Mutating a minibinder against DltR

The starting design was an 83-residue helical minibinder that lay with its first and third helices against DltR, a transcriptional regulatory protein from Lactococcus lactis. All structures and outcomes described here were predicted by computer, and none was measured in an experiment.

Target sequence: MKKILIADDDRAILTLLSYNFRQNDYEVTIVSDGKKAYDKARKNPFDLLLLDLMMPEYSGIEVTQKLRKEGNFTPILILTARDDDEMKLTGLSAGSDEYLDKTTPMKEIIVRADALIRRNQMYNQAPSETVSN

Starting binder: MDKEARKLYKIFLEVVQELLDTDDPEEHKKLLKKLKKAKENFMNYVIKKYGKESTEAKRLGENLDEYYTVIKAVVKEIEEAQQ

Backbone model:
Amino acid sequence: MKKILIADDDRAILTLLSYNFRQNDYEVTIVSDGKKAYDKARKNPFDLLLLDLMMPEYSGIEVTQKLRKEGNFTPILILTARDDDEMKLTGLSAGSDEYLDKTTPMKEIIVRADALIRRNQMYNQAPSETVSN
Amino acid sequence: MDKEARKLYKIFLEVVQELLDTDDPEEHKKLLKKLKKAKENFMNYVIKKYGKESTEAKRLGENLDEYYTVIKAVVKEIEEAQQ
Repeated sequence: MKKILIADDDRAILTLLSYNFRQNDYEVTIVSDGKKAYDKARKNPFDLLLLDLMMPEYSGIEVTQKLRKEGNFTPILILTARDDDEMKLTGLSAGSDEYLDKTTPMKEIIVRADALIRRNQMYNQAPSETVSN
Repeated sequence: MDKEARKLYKIFLEVVQELLDTDDPEEHKKLLKKLKKAKENFMNYVIKKYGKESTEAKRLGENLDEYYTVIKAVVKEIEEAQQ
């Protein structure tokens, strides 16, 4: 069963996202701030981290930066209500694998989540190759 | 989304929050009507702003339709857990 951590300080969003991922055979863990997201992600194996950009304590970008500095390359999908190209580039430069608007249809979010997990599994099982951005 | 669209979208999510904060079936009926109205208000603005056939209006509509469907299912589960 695929394991996802969902981090968002909006309870409605957490409920809506968790329900949909559970319906798609994910084991869902939810947290309501960036510090909890970081702590859980460090201590537990997840197949994907789904992070809101703007959270109490640590932002989604800050969580990403901290994990990457520690050598943790769990796939990360950032969701945000902001439609700002600079923030999108900043999130991707910090090491997130994808950056989506929070109003993206749920079916598309799940398809992209599955694709990130599948790509990461292929990388971990295949001979090492040069990764280009 | 512009500032007005974000405001209307947030109102929709606030009604979702109200629904999750109660387990009273009579409040659920009232709030589901309020949620449907909030969805209509958002969609009316988005269609006027971007056009009914625009990619923006269609994607936002799909998002809210998915959320509306999910919250109805969640409310039903809450009510069934009380039985």

On binder helix 1, L13, V16, Q17 and L20 covered a target helix from R11 to T15, and D21 formed a salt bridge with target R11. Helix 3 reached farther along that target helix, setting Y67, V70 and V74 against the patch around L16 and Y19. Binder residues 59 to 66 followed the target's T103 to P105 loop and the helix just beyond it. Each round mutated the parent, meaning the best design so far, and was judged against it.

Round 1 tried N63A in helix 3, and the variant ranked far lower than the parent. The asparagine had rested against target T103, whereas alanine met target P105 instead. Alanine is smaller and has no amide, so it may have complemented this partly polar loop less well.

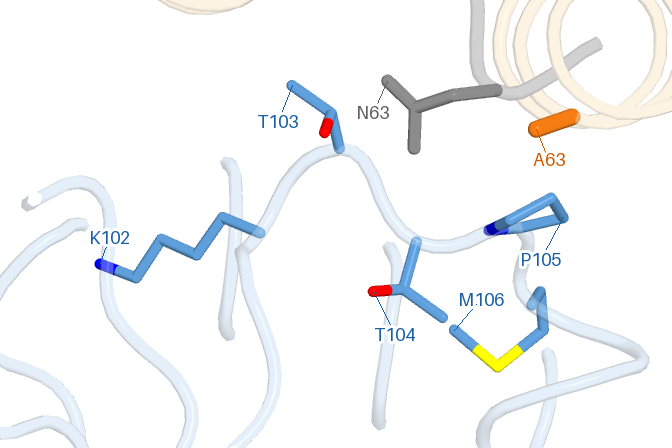
N63A beside target K102 to M106, with the old side chain in gray, the new one in orange and target residues in blue. Dashes in these pictures mark polar contacts in a single prediction; some don't hold up in repeat predictions, and the text doesn't count them.

In round 2, Y9W in helix 1 gave a poorer predicted binder. Tryptophan lay against target T103 just as tyrosine had, but binder N63 shifted from target T103 to P105, and binder E62 and E66 came off that proline. The larger ring may have disturbed how helix 3 sat along the loop.

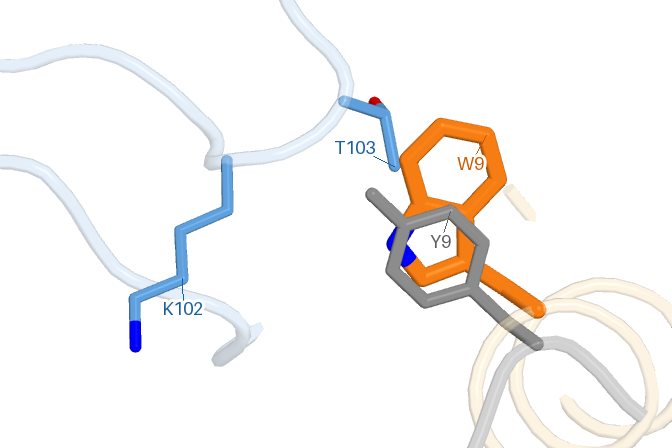
Y9W with target K102 and T103.

R59Y, in helix 3, was predicted to bind far worse in round 3. Tyrosine kept the contact with target P105, but the salt bridge to target E108 became a hydrogen bond. A neutral hydroxyl was probably a weak substitute for a positive charge next to that glutamate.

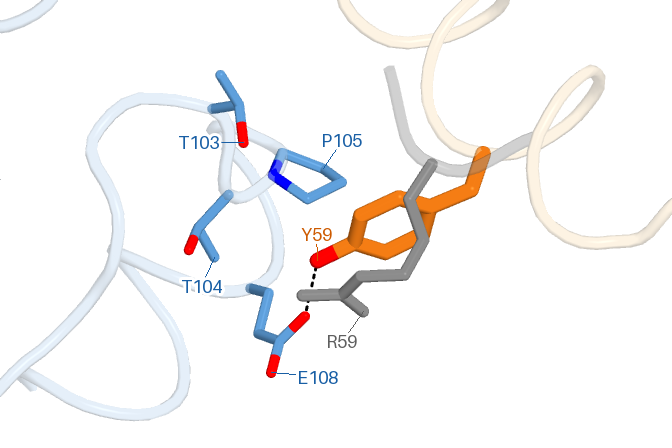
R59Y with target T103, T104, P105 and E108.

Round 4 introduced E66Y in helix 3, which scored above the parent. The glutamate had touched target P105 and M106 and hydrogen bonded to the backbone of M106 and K107. Tyrosine stayed against M106 and reached target N20, adding packing and a hydrogen bond there. Its ring and hydroxyl plausibly suited a spot between a greasy methionine and a polar asparagine. Binder N63 also picked up a hydrogen bond to the target M106 backbone, and binder R6 a salt bridge to target D101. E66Y was carried forward.

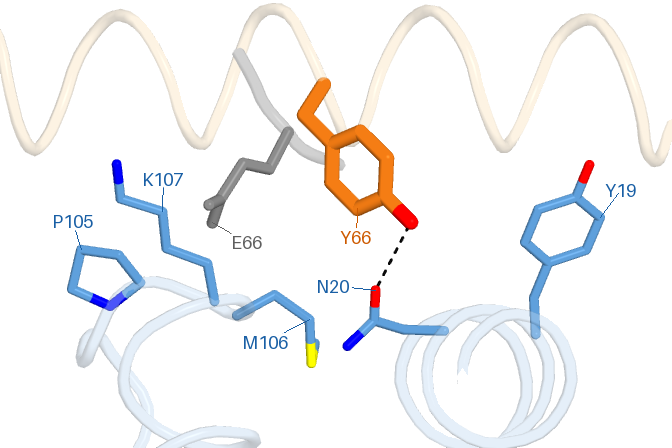
E66Y with target Y19, N20, P105, M106 and K107.

Round 5 combined V16F+R59Y+Y67F across helices 1 and 3, and the result ranked far lower. In the parent, V16 met target A12, R59 paired with target E108, and Y67 lay on target L16 and M106. The variant could not be placed reliably, so its contacts were unknown. R59Y had already been costly alone, but the phenylalanines' share could not be separated out.

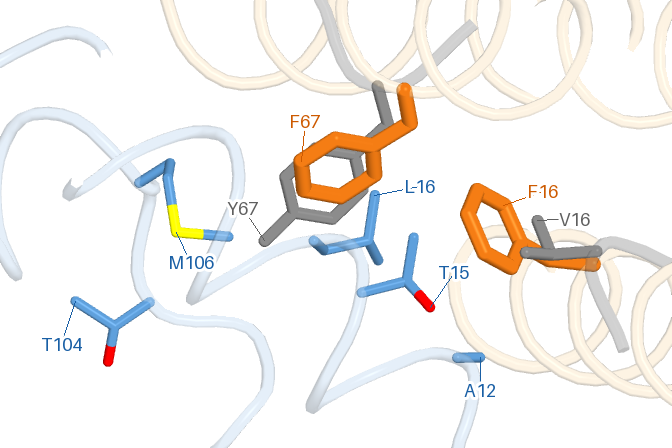
Y67F and V16F with target A12, T15, L16, T104 and M106.

With Q17E in helix 1, round 6 produced a poorer predicted binder. Glutamine had leaned on target R11, while glutamate sat close to the negative charge of target D10. Binder R6 also lost a salt bridge to target D83 and came near the positive target R82. Repulsion at either site could have contributed.

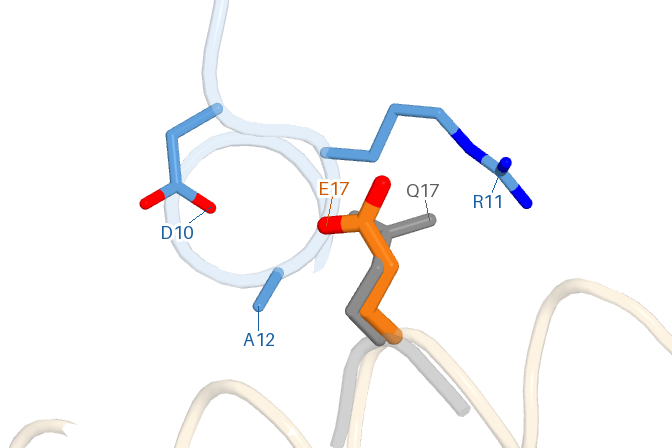
Q17E with target D10, R11 and A12.

Round 7 tested R59Q, which scored far below the parent. Glutamine still touched target P105 but made no contact with target E108. As with tyrosine, reaching the proline seemed insufficient without the salt bridge.

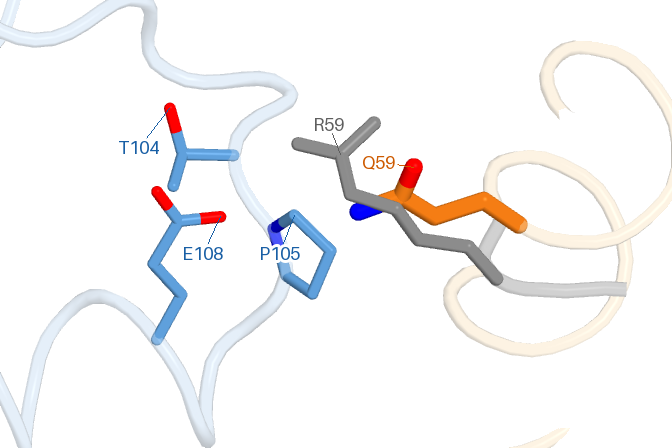
R59Q with target T104, P105 and E108.

E53D, in a binder loop, ranked about level with the parent in round 8. Neither acid held a lasting contact with the target, which fit the small effect of shortening this side chain. The salt bridge from binder R6 to target D83 disappeared at no evident cost. The mutation was not kept.

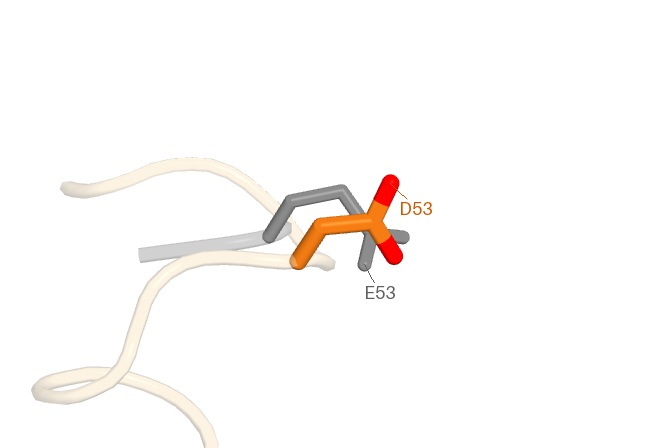
E53D, with no target residue near enough to be drawn.

In round 9, Y9F+V16A+R59K was predicted to bind far worse. Phenylalanine kept tyrosine's contact with target T103 and added target K102. Alanine only grazed target A12, where valine had packed, and lysine held neither of arginine's partners, target P105 and E108. Either loss could have mattered, and this round alone could not distinguish them.

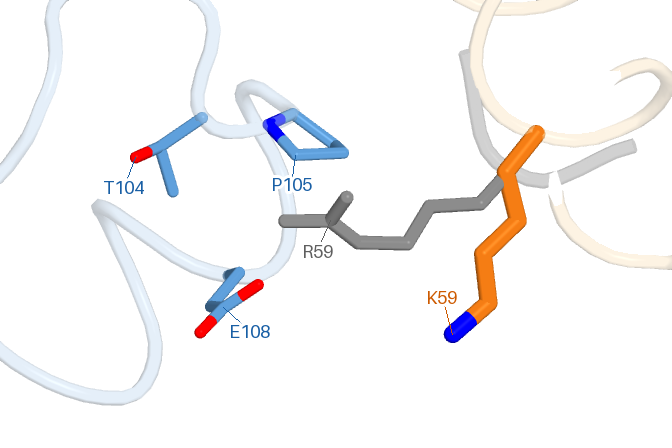
R59K with target T104, P105 and E108.

Round 10 placed E56Y early in helix 3 and gave a much poorer predicted binder. Neither side chain engaged the target consistently. Binder R6 lost its salt bridge to target D101, but the contacts offered no clear explanation for so large a drop.

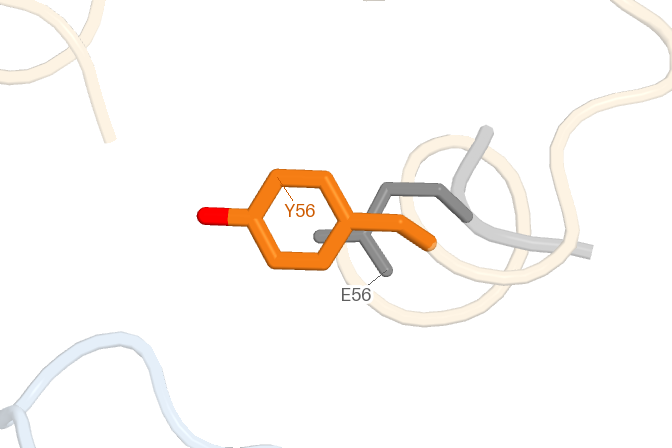
E56Y, with no target residue within drawing range.

Round 11 took R59K by itself, and it ranked far lower than the parent. Despite its positive charge, lysine settled on neither target E108 nor P105. Arginine's longer reach and flat guanidinium group probably let it pair with the glutamate while lying against the proline. This mutation alone was enough for a large drop like that of round 9.

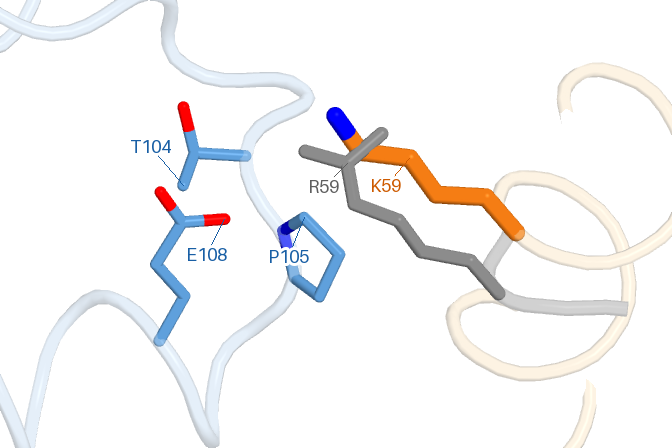
R59K beside target T104, P105 and E108.

V74W, farther along helix 3, scored far below the parent in round 12. Valine had fitted against target T15 and Y19, and with tryptophan no dependable binding arrangement emerged. The bulky indole may have been too large for the space between the helices.

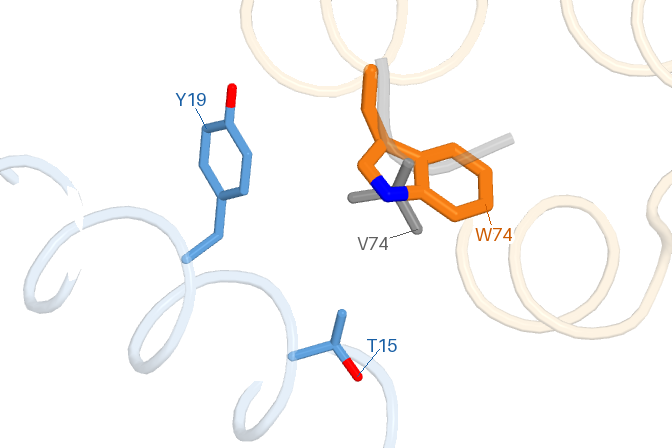
V74W with target T15 and Y19.

Round 13 tried N63L, which was predicted to bind far worse. The parent's asparagine touched target P105 and hydrogen bonded to the target M106 backbone. Leucine, whose side chain cannot make that bond, lay against target T103. Binder R59 also traded its salt bridge with target E108 for a hydrogen bond to the target T103 backbone. Together with N63A, this suggested that a polar amide suited the position more than a plain hydrocarbon did.

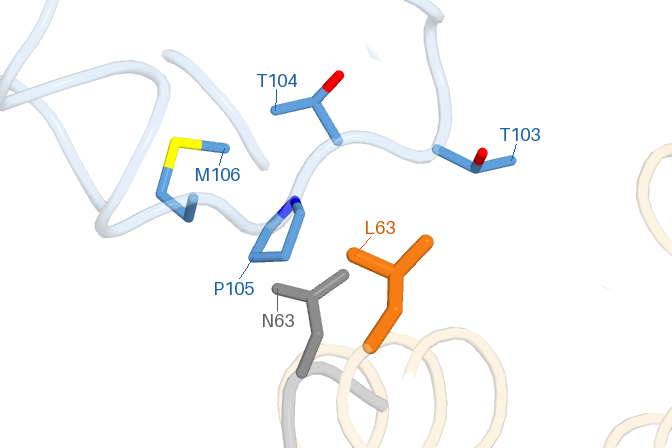
N63L with target T103, T104, P105 and M106.

In round 14, Y67V in helix 3 ranked lower. Tyrosine had spanned target L16 and M106, but valine reached only L16, and neighboring binder Y66 stopped packing against target N20. Valine was apparently too short to cover this hydrophobic patch.

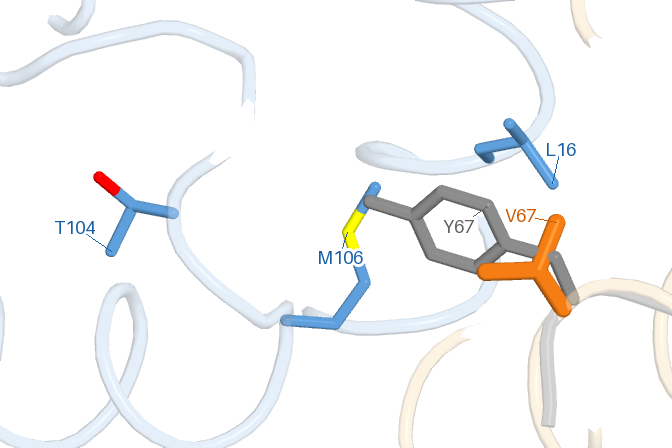
Y67V with target L16, T104 and M106.

L20M+D21K+Y67T made a much poorer predicted binder in round 15. In the parent, L20 touched target R11 and T15, D21 paired with that arginine, and Y67 covered target L16 and M106. The variant's position on the target was too uncertain to read contacts from. A lysine facing an arginine and the loss of the ring at 67 were both plausible causes, though neither was isolated here.

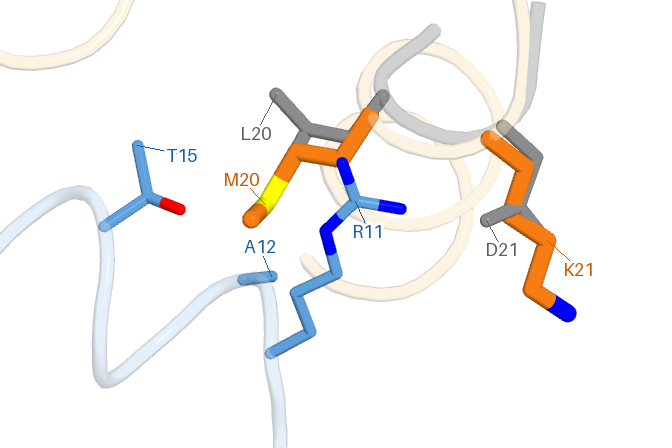
L20M and D21K with target R11, A12 and T15, the variant overlaid on the parent's pose.

Round 16 joined R6F+A73V+E77R, the first in helix 1 and the others in helix 3, and scored far below the parent. Binder R6 had made salt bridges to target D83 and D101 and a hydrogen bond to the target A81 backbone. Phenylalanine offered only packing, against target A81 and T103. Binder positions 73 and 77 just brushed target Y19 both before and after. The clearest change was thus at position 6, though the other mutations could also have contributed.

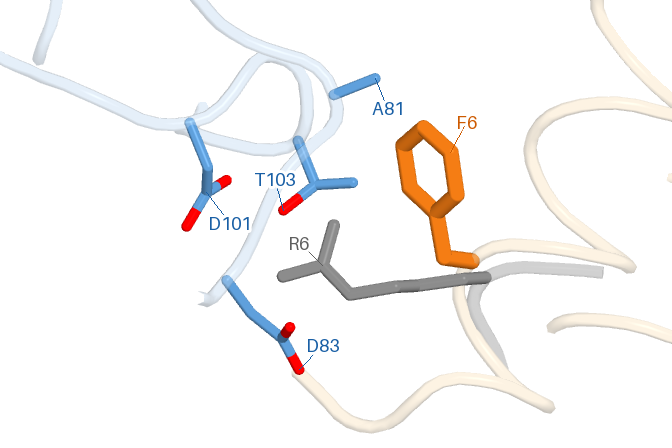
R6F with target A81, D83, D101 and T103.

Round 17 combined Q17E+Y66D+I78E, and the variant was a better predicted binder. Binder E17 gave up glutamine's contact with target R11 and again sat near target D10, but this time it hydrogen bonded to the target A12 backbone. Binder D66 let go of target N20, stayed against target M106 and hydrogen bonded to its backbone. A short carboxylate is well suited to the exposed backbone amides at the start of a helix, where M106 lay. Position 78, late in helix 3, had no persistent target contact in either form.

Around these changes, binder L60 and N63 returned to target T103 and binder E62 to target P105, while binder M1 left T103 and R6 lost its salt bridges. Since Q17E alone had ranked lower, the gain presumably came from the other mutations or from the combination. All three were carried forward.

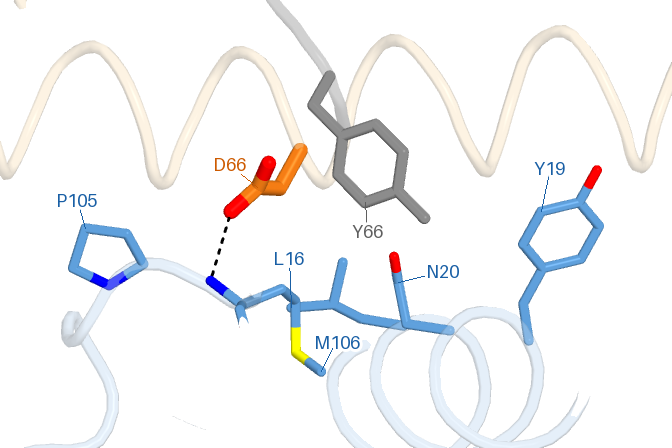
Y66D with target L16, Y19, N20, P105 and M106.

In round 18, L13Y+L60Q+N63D ranked far lower than the new parent. Binder L13 had only skimmed target A12, while L60 and N63 both rested on target T103. No trustworthy placement was found for the variant. Added bulk on helix 1, a lost hydrophobic side chain or a new charge beside the target loop might each have been responsible.

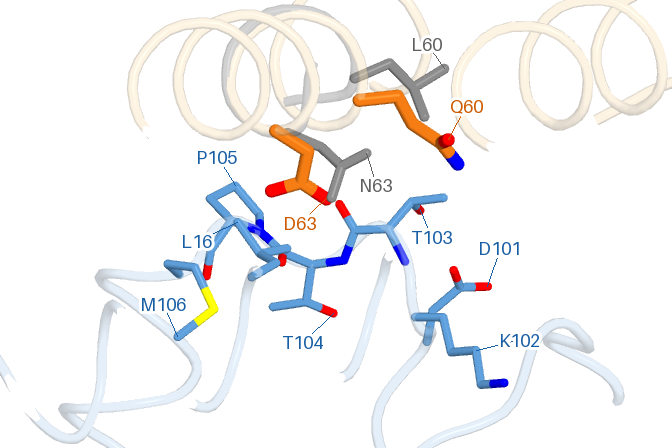
N63D and L60Q with target L16 and D101 to M106, the variant overlaid on the parent's pose.

Round 19 tried I71M in helix 3, which was predicted to bind better. Isoleucine had made no sustained target contact, and methionine lightly touched target T15. Binder E17 gained a salt bridge to target R11, while a backbone hydrogen bond between binder L20 and that arginine was lost. With so faint a direct contact, the flexible methionine may have helped by letting nearby residues settle differently. The mutation was kept.

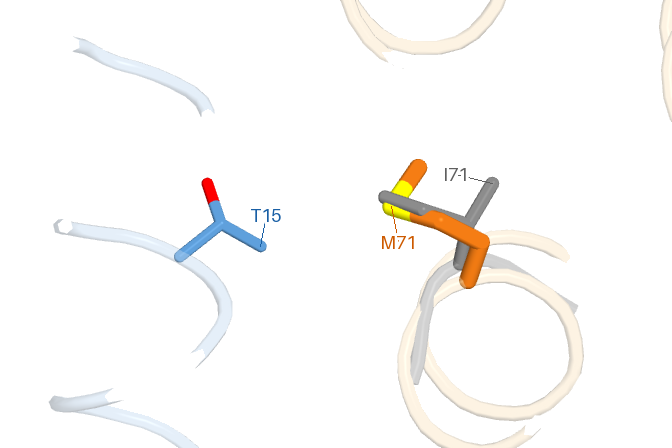
I71M with target T15.

The best design overall carried Q17E+E66D+I71M+I78E relative to the start. It ranked far higher than the starting design, and its interface was predicted with confidence.

Final binder: MDKEARKLYKIFLEVVEELLDTDDPEEHKKLLKKLKKAKENFMNYVIKKYGKESTEAKRLGENLDDYYTVMKAVVKEEEEAQQ

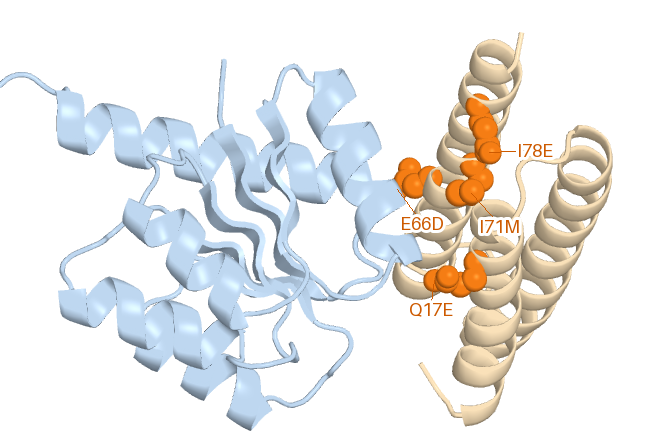
The whole final complex, with the target in pale blue, the binder in pale orange and side chains that differ from the start as orange spheres.

The predictions favored a binder that held both the target helix from R11 to Y19 and the target stretch from T103 to E108. The clearest preference was for arginine at binder position 59, lying on target P105 and paired with E108, where tyrosine, glutamine and even lysine all ranked far lower. Beside the target loop, asparagine at 63 was favored over alanine or leucine, and tyrosine at 9 over tryptophan. Tyrosine at 67, against target L16, was preferred to the smaller valine. Position 66 was more flexible, with tyrosine and, in combination, aspartate each offering a hydrogen bond plus contact with target M106.

Along the target helix, the top-ranked design used its acidic E17 and D21 to pair with target R11, set its hydrophobic V16, L20 and V70 against the helix surface, and benefited from methionine at 71. Glutamate at 17 depended on context, since it also sat near target D10 and ranked lower on its own. The predictions argued against tryptophan at 74, against giving up the salt bridge to target E108, and against assuming that a position without target contacts, such as 56, was free to change.